# Tuning a minibinder against GreA

The target is transcription elongation factor GreA from the Microgenomates group, possibly a single domain of it.

Target sequence: MKKIIDLKFTKEGFENLRQELQNLTAKRPQVLTRMVAAREQGDLSENAGYHAAKEELARLDYRIRELKMFIKHSEIIKWSQSKTVKPGATVAVETEGQIRKFTIVGNLEADPLKNKISLISPLGAALLGKKVGQMAAVKIPDGQINYKIKTIK

Starting binder sequence: QDADDELVDRVVRAARTLFDKYKGGRTSSAEAFRELLRRLRSSPDPELVAAFREFLRPDRDDARLFFTMFNSEEAFVRFFRRFIDRVREERRAQ

Predicted structure:
């Protein structure tokens, strides 16, 4: 909780949090029922079903609590077309002759599989504040990667 | 099934260690990337290996780019958990 300085979410990211909370809340009664039924059968030390359900319930309850906190304290990113890279922007960059696109999102919404990068990642931070035509340099332990901003949408 | 989850947990723990070494300059992005692939290759799930390789295609210097997308070890580990879940979910849906 002490690191809640960046609970920024796009509108889509916020709705995904709400959907996940709804899904987990709906799933909880089934997990609880399995755990209670297994516990009432007696020997808990040898009941693999009980231990699995207990673990699942603990993970589920932790995630539910976490999601409620994120939703309560989230700040929605309001992206509108801008000449500079800001949170929420989709940026096309060129590096070593290849074009790649990334959407800059909050740290908890980041998903490289969908080309969503955190605004506080080395790549995201280097892109913030840049304009089309500018170079963004990212230092890494084994060198530096240079990106040229091609488009900002 | 439990054996698959335990293997996944081992890969995730290895990824955590490799990211720490990378950040501290004790390994290169290329070496860390190759070690991740080696750990995944021991998985009984060849579709997961193929999906990961397609995501991180070596011919585009994706190893270097890949590590710049993460601000922390926790974010790096979260990616692998999410990636594995995505591949398994898509397989079941088809």
């Amino acid at each position: 909780m002490k690191k809640i300085i960046d609970l920024k979410f796009t509108k889509e990211g916020f709705e995904n949090l709400r959907q996940e909370l709804q899904n987990l809340t709906a799933k909880r009664p089934q997990v609880l029922t399995r755990m209670v039924a297994a516990r009432e059968q007696g020997d808990l030390s040898e009941n693999a079903g009980y231990h699995a359900a207990k673990e699942e319930l603990a993970r589920l309850d932790y995630r539910i609590r976490e999601l409620k906190m994120f939703i309560k304290h989230s700040e929605i990113i309001k992206w509108s077309q801008s000449k500079t890279v800001k949170p929420g922007a989709t940026v096309a960059v060129e590096t070593e002759g290849q074009i790649r696109k990334f959407t800059i999102v909050g740290n908890l919404e980041a998903d490289p599989l969908k080309n969503k990068i955190s605004l506080i990642s080395p790549l995201g931070a280097a892109l913030l504040g840049k304009k089309v035509g500018q170079m963004a340099a990212v230092k890494i332990p084994d060198g530096q990667i240079n990106y040229k901003i091609k488009t900002i949408k | 099934q439990d054996a698959d989850d335990e293997l996944v947990d081992r890969v995730v723990r290895a990824a955590r260690t490799l990211f720490d070494k990378y950040k501290g300059g004790r390994t290169s992005s290329a070496e860390a990337f190759r070690e991740l692939l080696r750990r995944l290759r021991s998985s009984p799930d060849p579709e997961l290996v193929a999906a990961f390789r397609e995501f991180l295609r070596p011919d585009r210097d994706d190893a270097r780019l890949f590590f710049t997308m993460f601000n922390s070890e926790e974010a790096f580990v979260r990616f692998f958990r999410r990636f594995i879940d995505r591949v398994r979910e898509e397989r079941r849906a088809q």

All structures here are computed models, so every effect on binding is a prediction rather than a measurement.

## 1. F55V, R60E and R82H

In the starting binder, F55 in helix 3 rests against the target's P112 and L113. The binder's loop residue R60 hydrogen-bonds through its backbone to the target's R100, placing like charges close together, and R82 in helix 5 hydrogen-bonds to the backbone of target A110. This design makes the changes F55V, R60E and R82H.

Predicted binding is much weaker, and the starting design remains the current lead. The model cannot place the binder reliably, so there are no new contacts to read. Valine may be too small to cover P112 and L113, but the three changes cannot be separated.

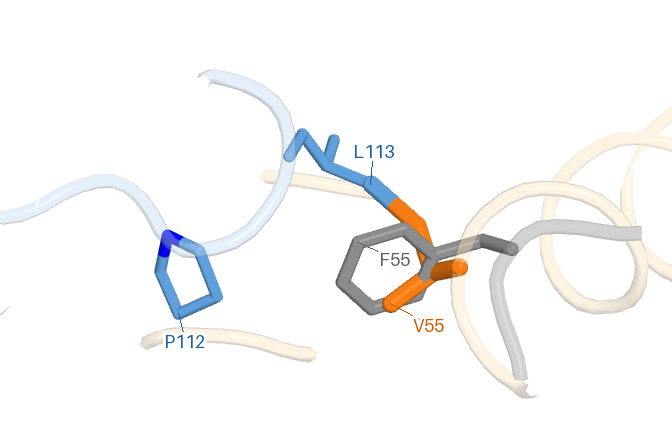
F55V beside target P112 and L113, with the old side chain in gray, the new one in orange and target residues in blue. Dashes in these pictures mark polar contacts in a single prediction; the text goes by what most predictions agree on, which may be fewer bonds.

## 2. A30L

The binder's A30, in helix 2, only grazes D142 in a target loop. Here it becomes leucine.

Predicted affinity is essentially unchanged, and the change is not kept. L30 finds no consistent partner, and the binder's R60 loses its backbone bond to R100. A larger hydrophobic side chain probably offers little without a surface to bury against.

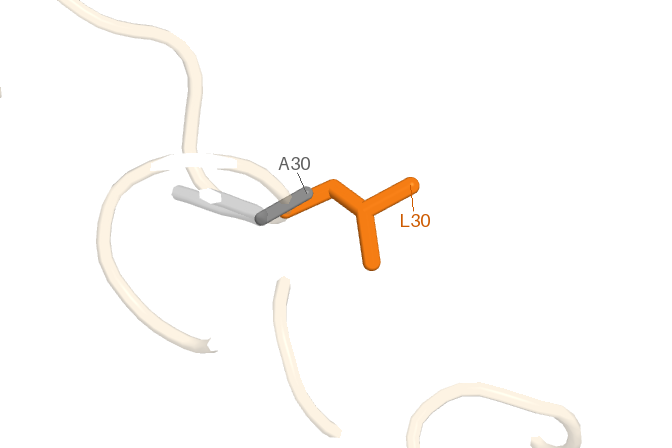
A30L, with no target residue near enough to be drawn.

## 3. F79Q

F79, in the binder's helix 5, lies against the target's P112 and L113. F79Q replaces its aromatic ring with a polar amide.

This design is predicted to bind far worse and is dropped. No dependable bound arrangement emerges, but this time a single change is responsible. Proline and leucine present nonpolar surfaces that glutamine covers poorly, and the ring may also help hold the binder's helices together.

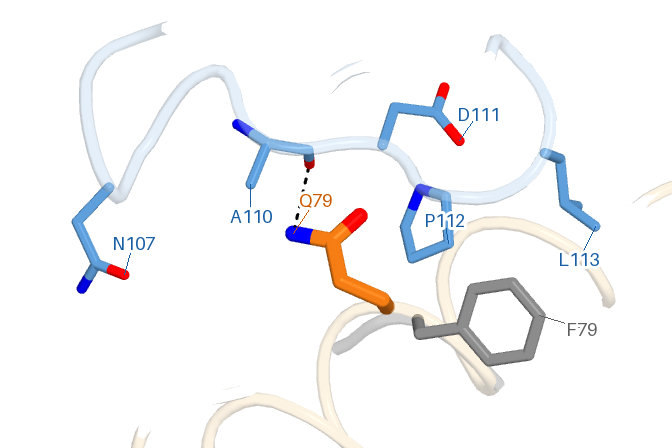
F79Q with target N107, A110, D111, P112 and L113.

## 4. S28T

The binder's loop residue S28 makes marginal contact with target D142. S28T keeps the hydroxyl and adds a methyl group.

Predicted binding holds steady, so the current lead stays. T28 sits more closely against D142, while the backbone bond from binder R60 to R100 disappears. A little extra contact with a charged loop residue seems to be worth little.

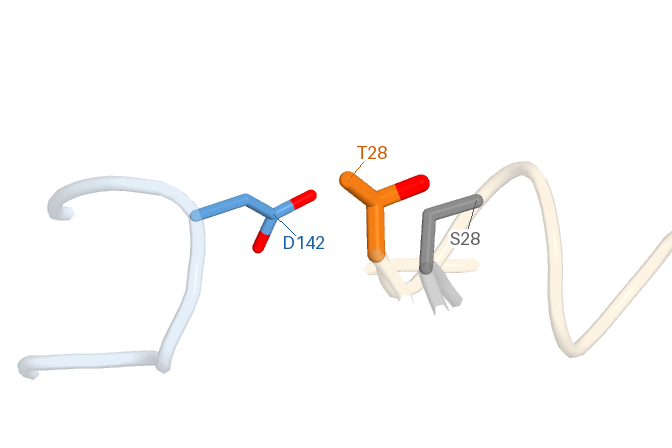
S28T next to target D142.

## 5. G25S and R64N

G25, in a binder loop, brushes the target's P141. R64, in helix 4, lies across I140 and I145 on the target's strands. They become serine and asparagine, respectively.

The pair is predicted to diminish binding and is set aside. S25 still only brushes P141, and N64 touches I145 but no longer I140. The binder also loses the hydrogen bonds from S29 to D142 and from R60 to R100. Asparagine lacks the long hydrocarbon stem with which arginine covers isoleucines, which may explain the loss, although replacing a flexible glycine could also disturb the loop leading to S29.

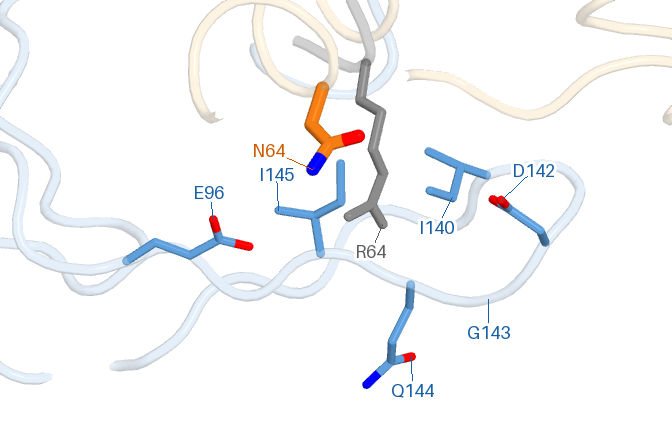
R64N among target residues including E96, I140, D142 and I145.

## 6. F70M and R86Y

The binder's loop residue F70 contacts target P112. R86, in helix 5, forms a salt bridge with the target's D111 and leans on L113, close to the like-charged K114. The changes are F70M and R86Y.

Predicted affinity decreases sharply, and neither is retained. The modeled placement is too uncertain to show contacts. Removing a ring from P112 or a charge from beside D111 could be costly, and this design alone cannot say which matters.

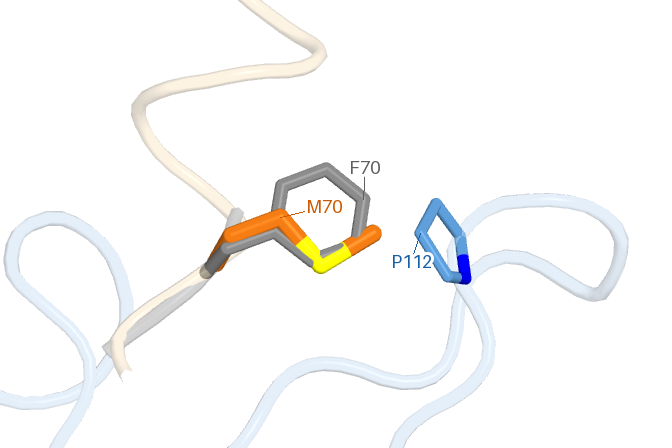
F70M beside target P112.

## 7. D59S, M69V and F79L

D59, in a binder loop, is just within reach of target Q98. M69, in helix 4, nestles among the target's F102, P112 and I117, while F79 covers P112 and L113. This design combines D59S, M69V and F79L.

Predicted binding is weaker, leaving the current lead in place. S59 has no regular partner, V69 retains only I117, and L79 touches A110 and P112 but not L113. Binder Y22, P58 and R78 pick up contacts with D142, P112 and L108, respectively, but R60 and R82 lose their hydrogen bonds. The smaller hydrophobic side chains probably fill this region less well, though no single change can be blamed.

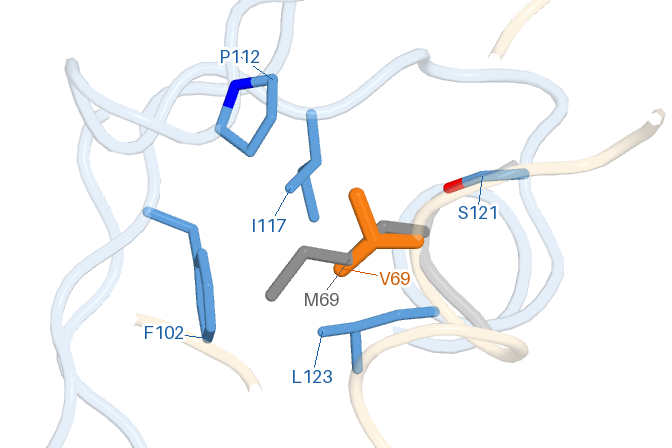
M69V with target F102, P112, I117, S121 and L123.

## 8. D59M and L65E

The binder's L65, in helix 4, sits against R100, F102 and Y147 on the target's strands, and D59 has only its faint contact with Q98. This design introduces D59M and L65E.

Together they are predicted to boost binding, and the design becomes the current lead. E65 forms a salt bridge with R100 and a hydrogen bond with Y147. M59 lightly touches R100, binder P58 settles against it, and R60 gives up its backbone bond there.

A site that accepts leucine can still have unmet polar needs: a carboxylate complements both arginine's charge and tyrosine's hydroxyl. That makes L65E the likelier contributor, although D59M is not tested separately.

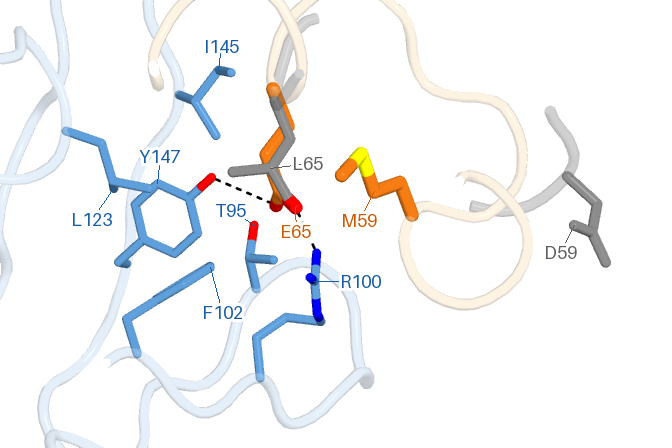
L65E and D59M with target residues including R100, F102 and Y147.

## 9. R82Q

In the current lead, the binder's R82 hydrogen-bonds to the backbone of target L108 and A110. R82Q makes this side chain shorter and neutral.

The design is predicted to bind about as well and is not adopted. Q82 makes no lasting contact with the target, so those bonds appear dispensable here. Exposed hydrogen bonds often add little because water can satisfy the same groups.

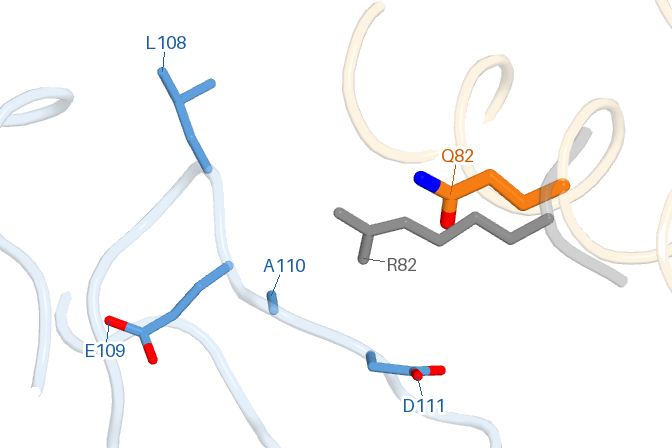
R82Q near target L108, E109, A110 and D111.

## 10. R64K

The binder's R64 now forms a salt bridge with target E96 as well as lying across I140 and I145. R64K keeps the positive charge on a slimmer side chain.

Predicted affinity increases, making this the current lead. K64 keeps both isoleucine contacts but not the salt bridge. Nearby, binder R60 gains contact with E96, E65 with I145, and T68 with I140. Lysine seems to preserve the hydrocarbon stem that asparagine lacked, while its smaller tip may let its neighbors approach the target more closely.

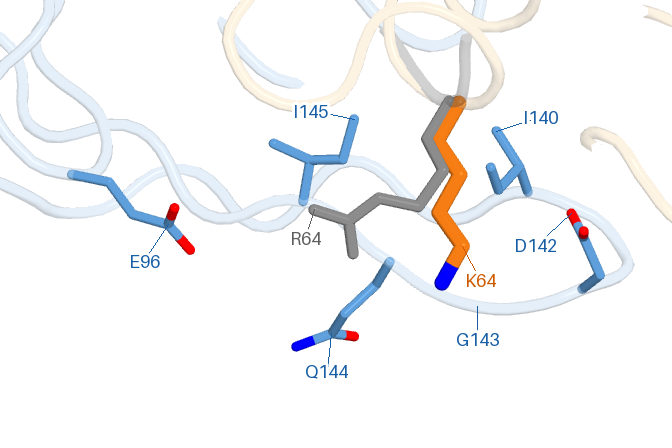
R64K among target residues including E96, I140 and I145.

## 11. F70M and R82Q

The binder's F70 rests on target P112, and R82 bonds to the backbone of L108 and A110. This design pairs F70M with R82Q.

Predicted binding is far weaker, and the current lead stands. M70 still touches P112, while Q82 only skims A110 and D111. Binder Y22 gains a hydrogen bond to D142 and N71 a contact with S121, but E65 loses I145.

Since R82Q alone made little difference in the previous lead, suspicion falls on F70M, which also appears in design 6. A flat, rigid ring may fit proline better than flexible methionine does, even when both reach it.

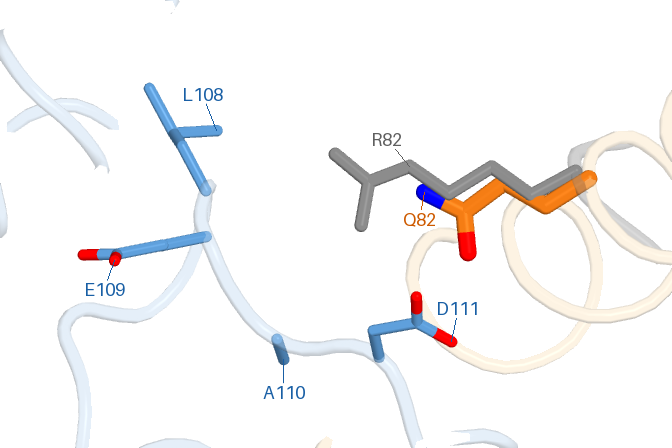
R82Q with target L108, E109, A110 and D111.

## 12. E65D and F83W

The binder's E65 pairs with target R100, hydrogen-bonds to Y147 and touches I145. F83, in helix 5, contacts L113. E65D shortens one side chain, and F83W enlarges the other.

These changes are predicted to diminish binding greatly, and both are discarded. D65 keeps the salt bridge and hydrogen bond but lies against Y147 instead of I145, and W83 still meets L113. Elsewhere, binder R60, T68 and R86 lose close contact with E96, I140 and L113, respectively. A shorter acid or a bulkier ring could shift the binder enough to loosen these surrounding contacts.

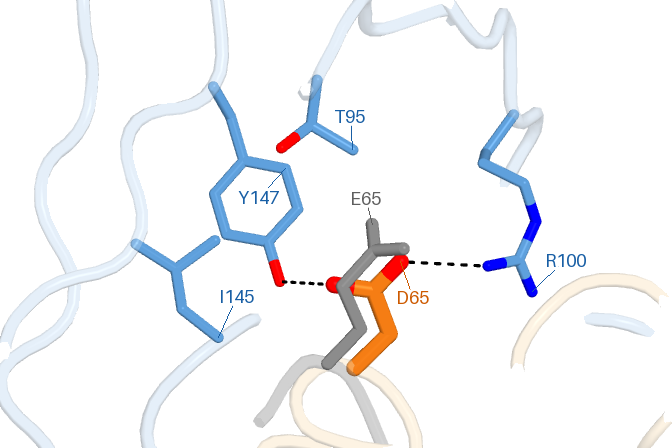
E65D with target T95, R100, I145 and Y147.

## 13. R86W

The binder's R86 forms a salt bridge with target D111 and touches L113, near the positive K114. R86W substitutes a large, neutral ring.

There is no appreciable shift in predicted binding, so arginine stays. W86 keeps the L113 contact. Binder R82 takes over the D111 salt bridge, now also close to L113 and K114, and releases A110, while E65 loses I145. This handover may explain the tolerance, and it adds to the suspicion that F70M was the costly change in design 6.

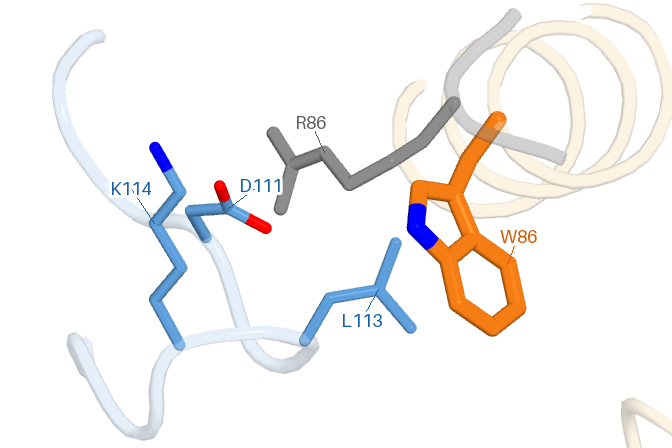
R86W beside target D111, L113 and K114.

## 14. R60K, M69P and F83Y

In the current lead, R60 lies against target E96 and forms a salt bridge with it. The binder's M69 contacts F102, P112 and I117, and its F83 contacts L113. The changes are R60K, M69P and F83Y.

The design is predicted to bind much worse and goes no further. The model finds no convincing way to seat it. M69P is a plausible cause, since proline lacks methionine's reach and the backbone NH that helices use for hydrogen bonding, but the other changes may contribute.

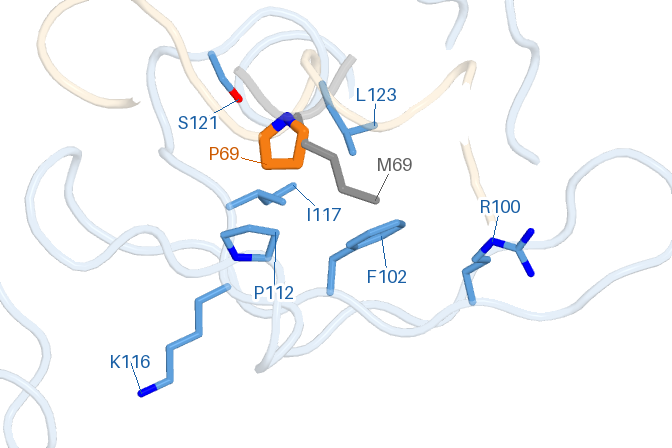
M69P among target residues including F102, P112, I117 and L123.

## 15. R60K, D62P and T68A

The binder's R60 pairs with target E96, while D62 in helix 4 has no persistent target contact. T68, in the same helix, touches V138 and I140 and makes a backbone-to-backbone hydrogen bond with target L123. This design combines R60K, D62P and T68A.

Predicted binding is stronger, and all three carry forward into the current lead. K60 stays against E96 without the salt bridge, and P62 remains clear of the target. A68 keeps the L123 bond but loses the side-chain contacts, while binder R82 gains a salt bridge with D111.

The contacts do not readily explain the gain. Proline near the start of a helix can steady it, and alanine favors helices more than threonine does, so a better-preorganized helix 4 is one possibility.

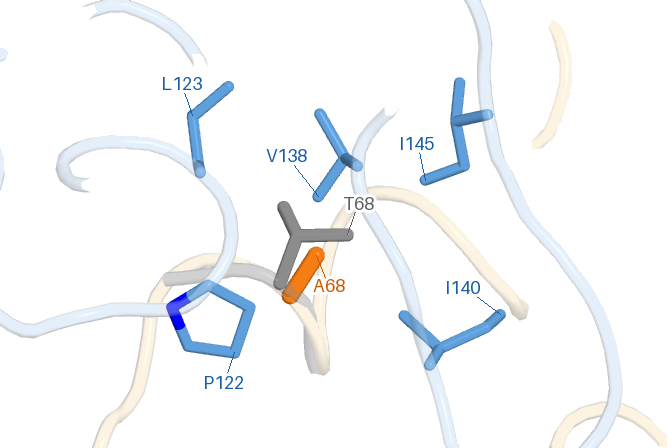
T68A with target P122, L123, V138, I140 and I145.

## 16. A75S

A75, in the binder's helix 5, has no regular contact with the target. A75S adds a hydroxyl.

Predicted affinity stays about level, and the current lead is retained. S75 finds no target partner either, which probably explains why it matters so little.

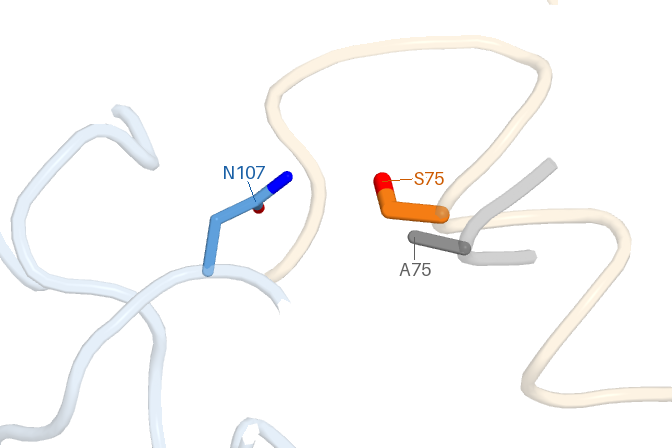
A75S near target N107.

## What the predictions favor

The best design overall is design 15, which carries D59M, R60K, D62P, R64K, L65E and T68A and is predicted to bind far better than the starting binder.

Final binder sequence: QDADDELVDRVVRAARTLFDKYKGGRTSSAEAFRELLRRLRSSPDPELVAAFREFLRPMKDPAKEFFAMFNSEEAFVRFFRRFIDRVREERRAQ

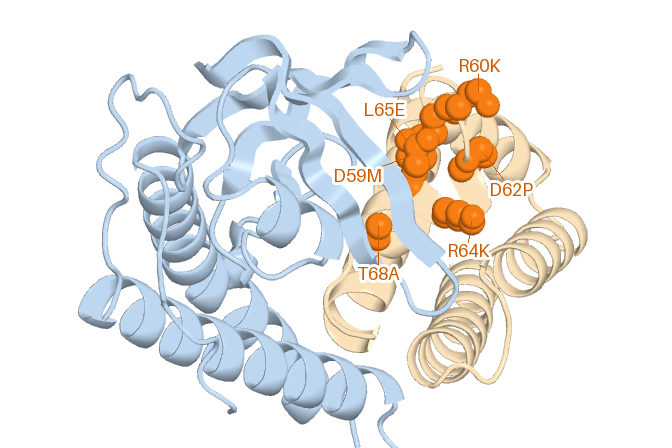
The whole final complex, with the target in pale blue, the binder in pale orange and side chains that differ from the start as orange spheres.

The predictions favor substantial hydrophobic side chains around the target's P112 and L113. The binder's F55, F70, F79 and F83 supply aromatic rings, and M69 reaches from P112 to F102 and I117. The evidence is most direct for F79, strongly suggestive for F70, and drawn only from combined changes for the others.

On the target's strands, the models favor lysine at binder position 64 to cover I140 and I145, and glutamate at 65 to meet R100 and Y147. Alanine suffices at 68, where the bond to L123 comes from the backbone. Around the edges, binder Y22 touches P141, S29 hydrogen-bonds to D142, K60 contacts E96, and N71 and R78 hydrogen-bond to N107. Binder positions 28, 30, 75, 82 and 86 each tolerate the single change tried there, without a predicted gain.

The predictions argue against a polar residue at 79. Less conclusively, they also discourage losing the rings at 55 and 70, shortening the side chains at 64, 65 or 69, placing proline at 69, and enlarging the ring at 83.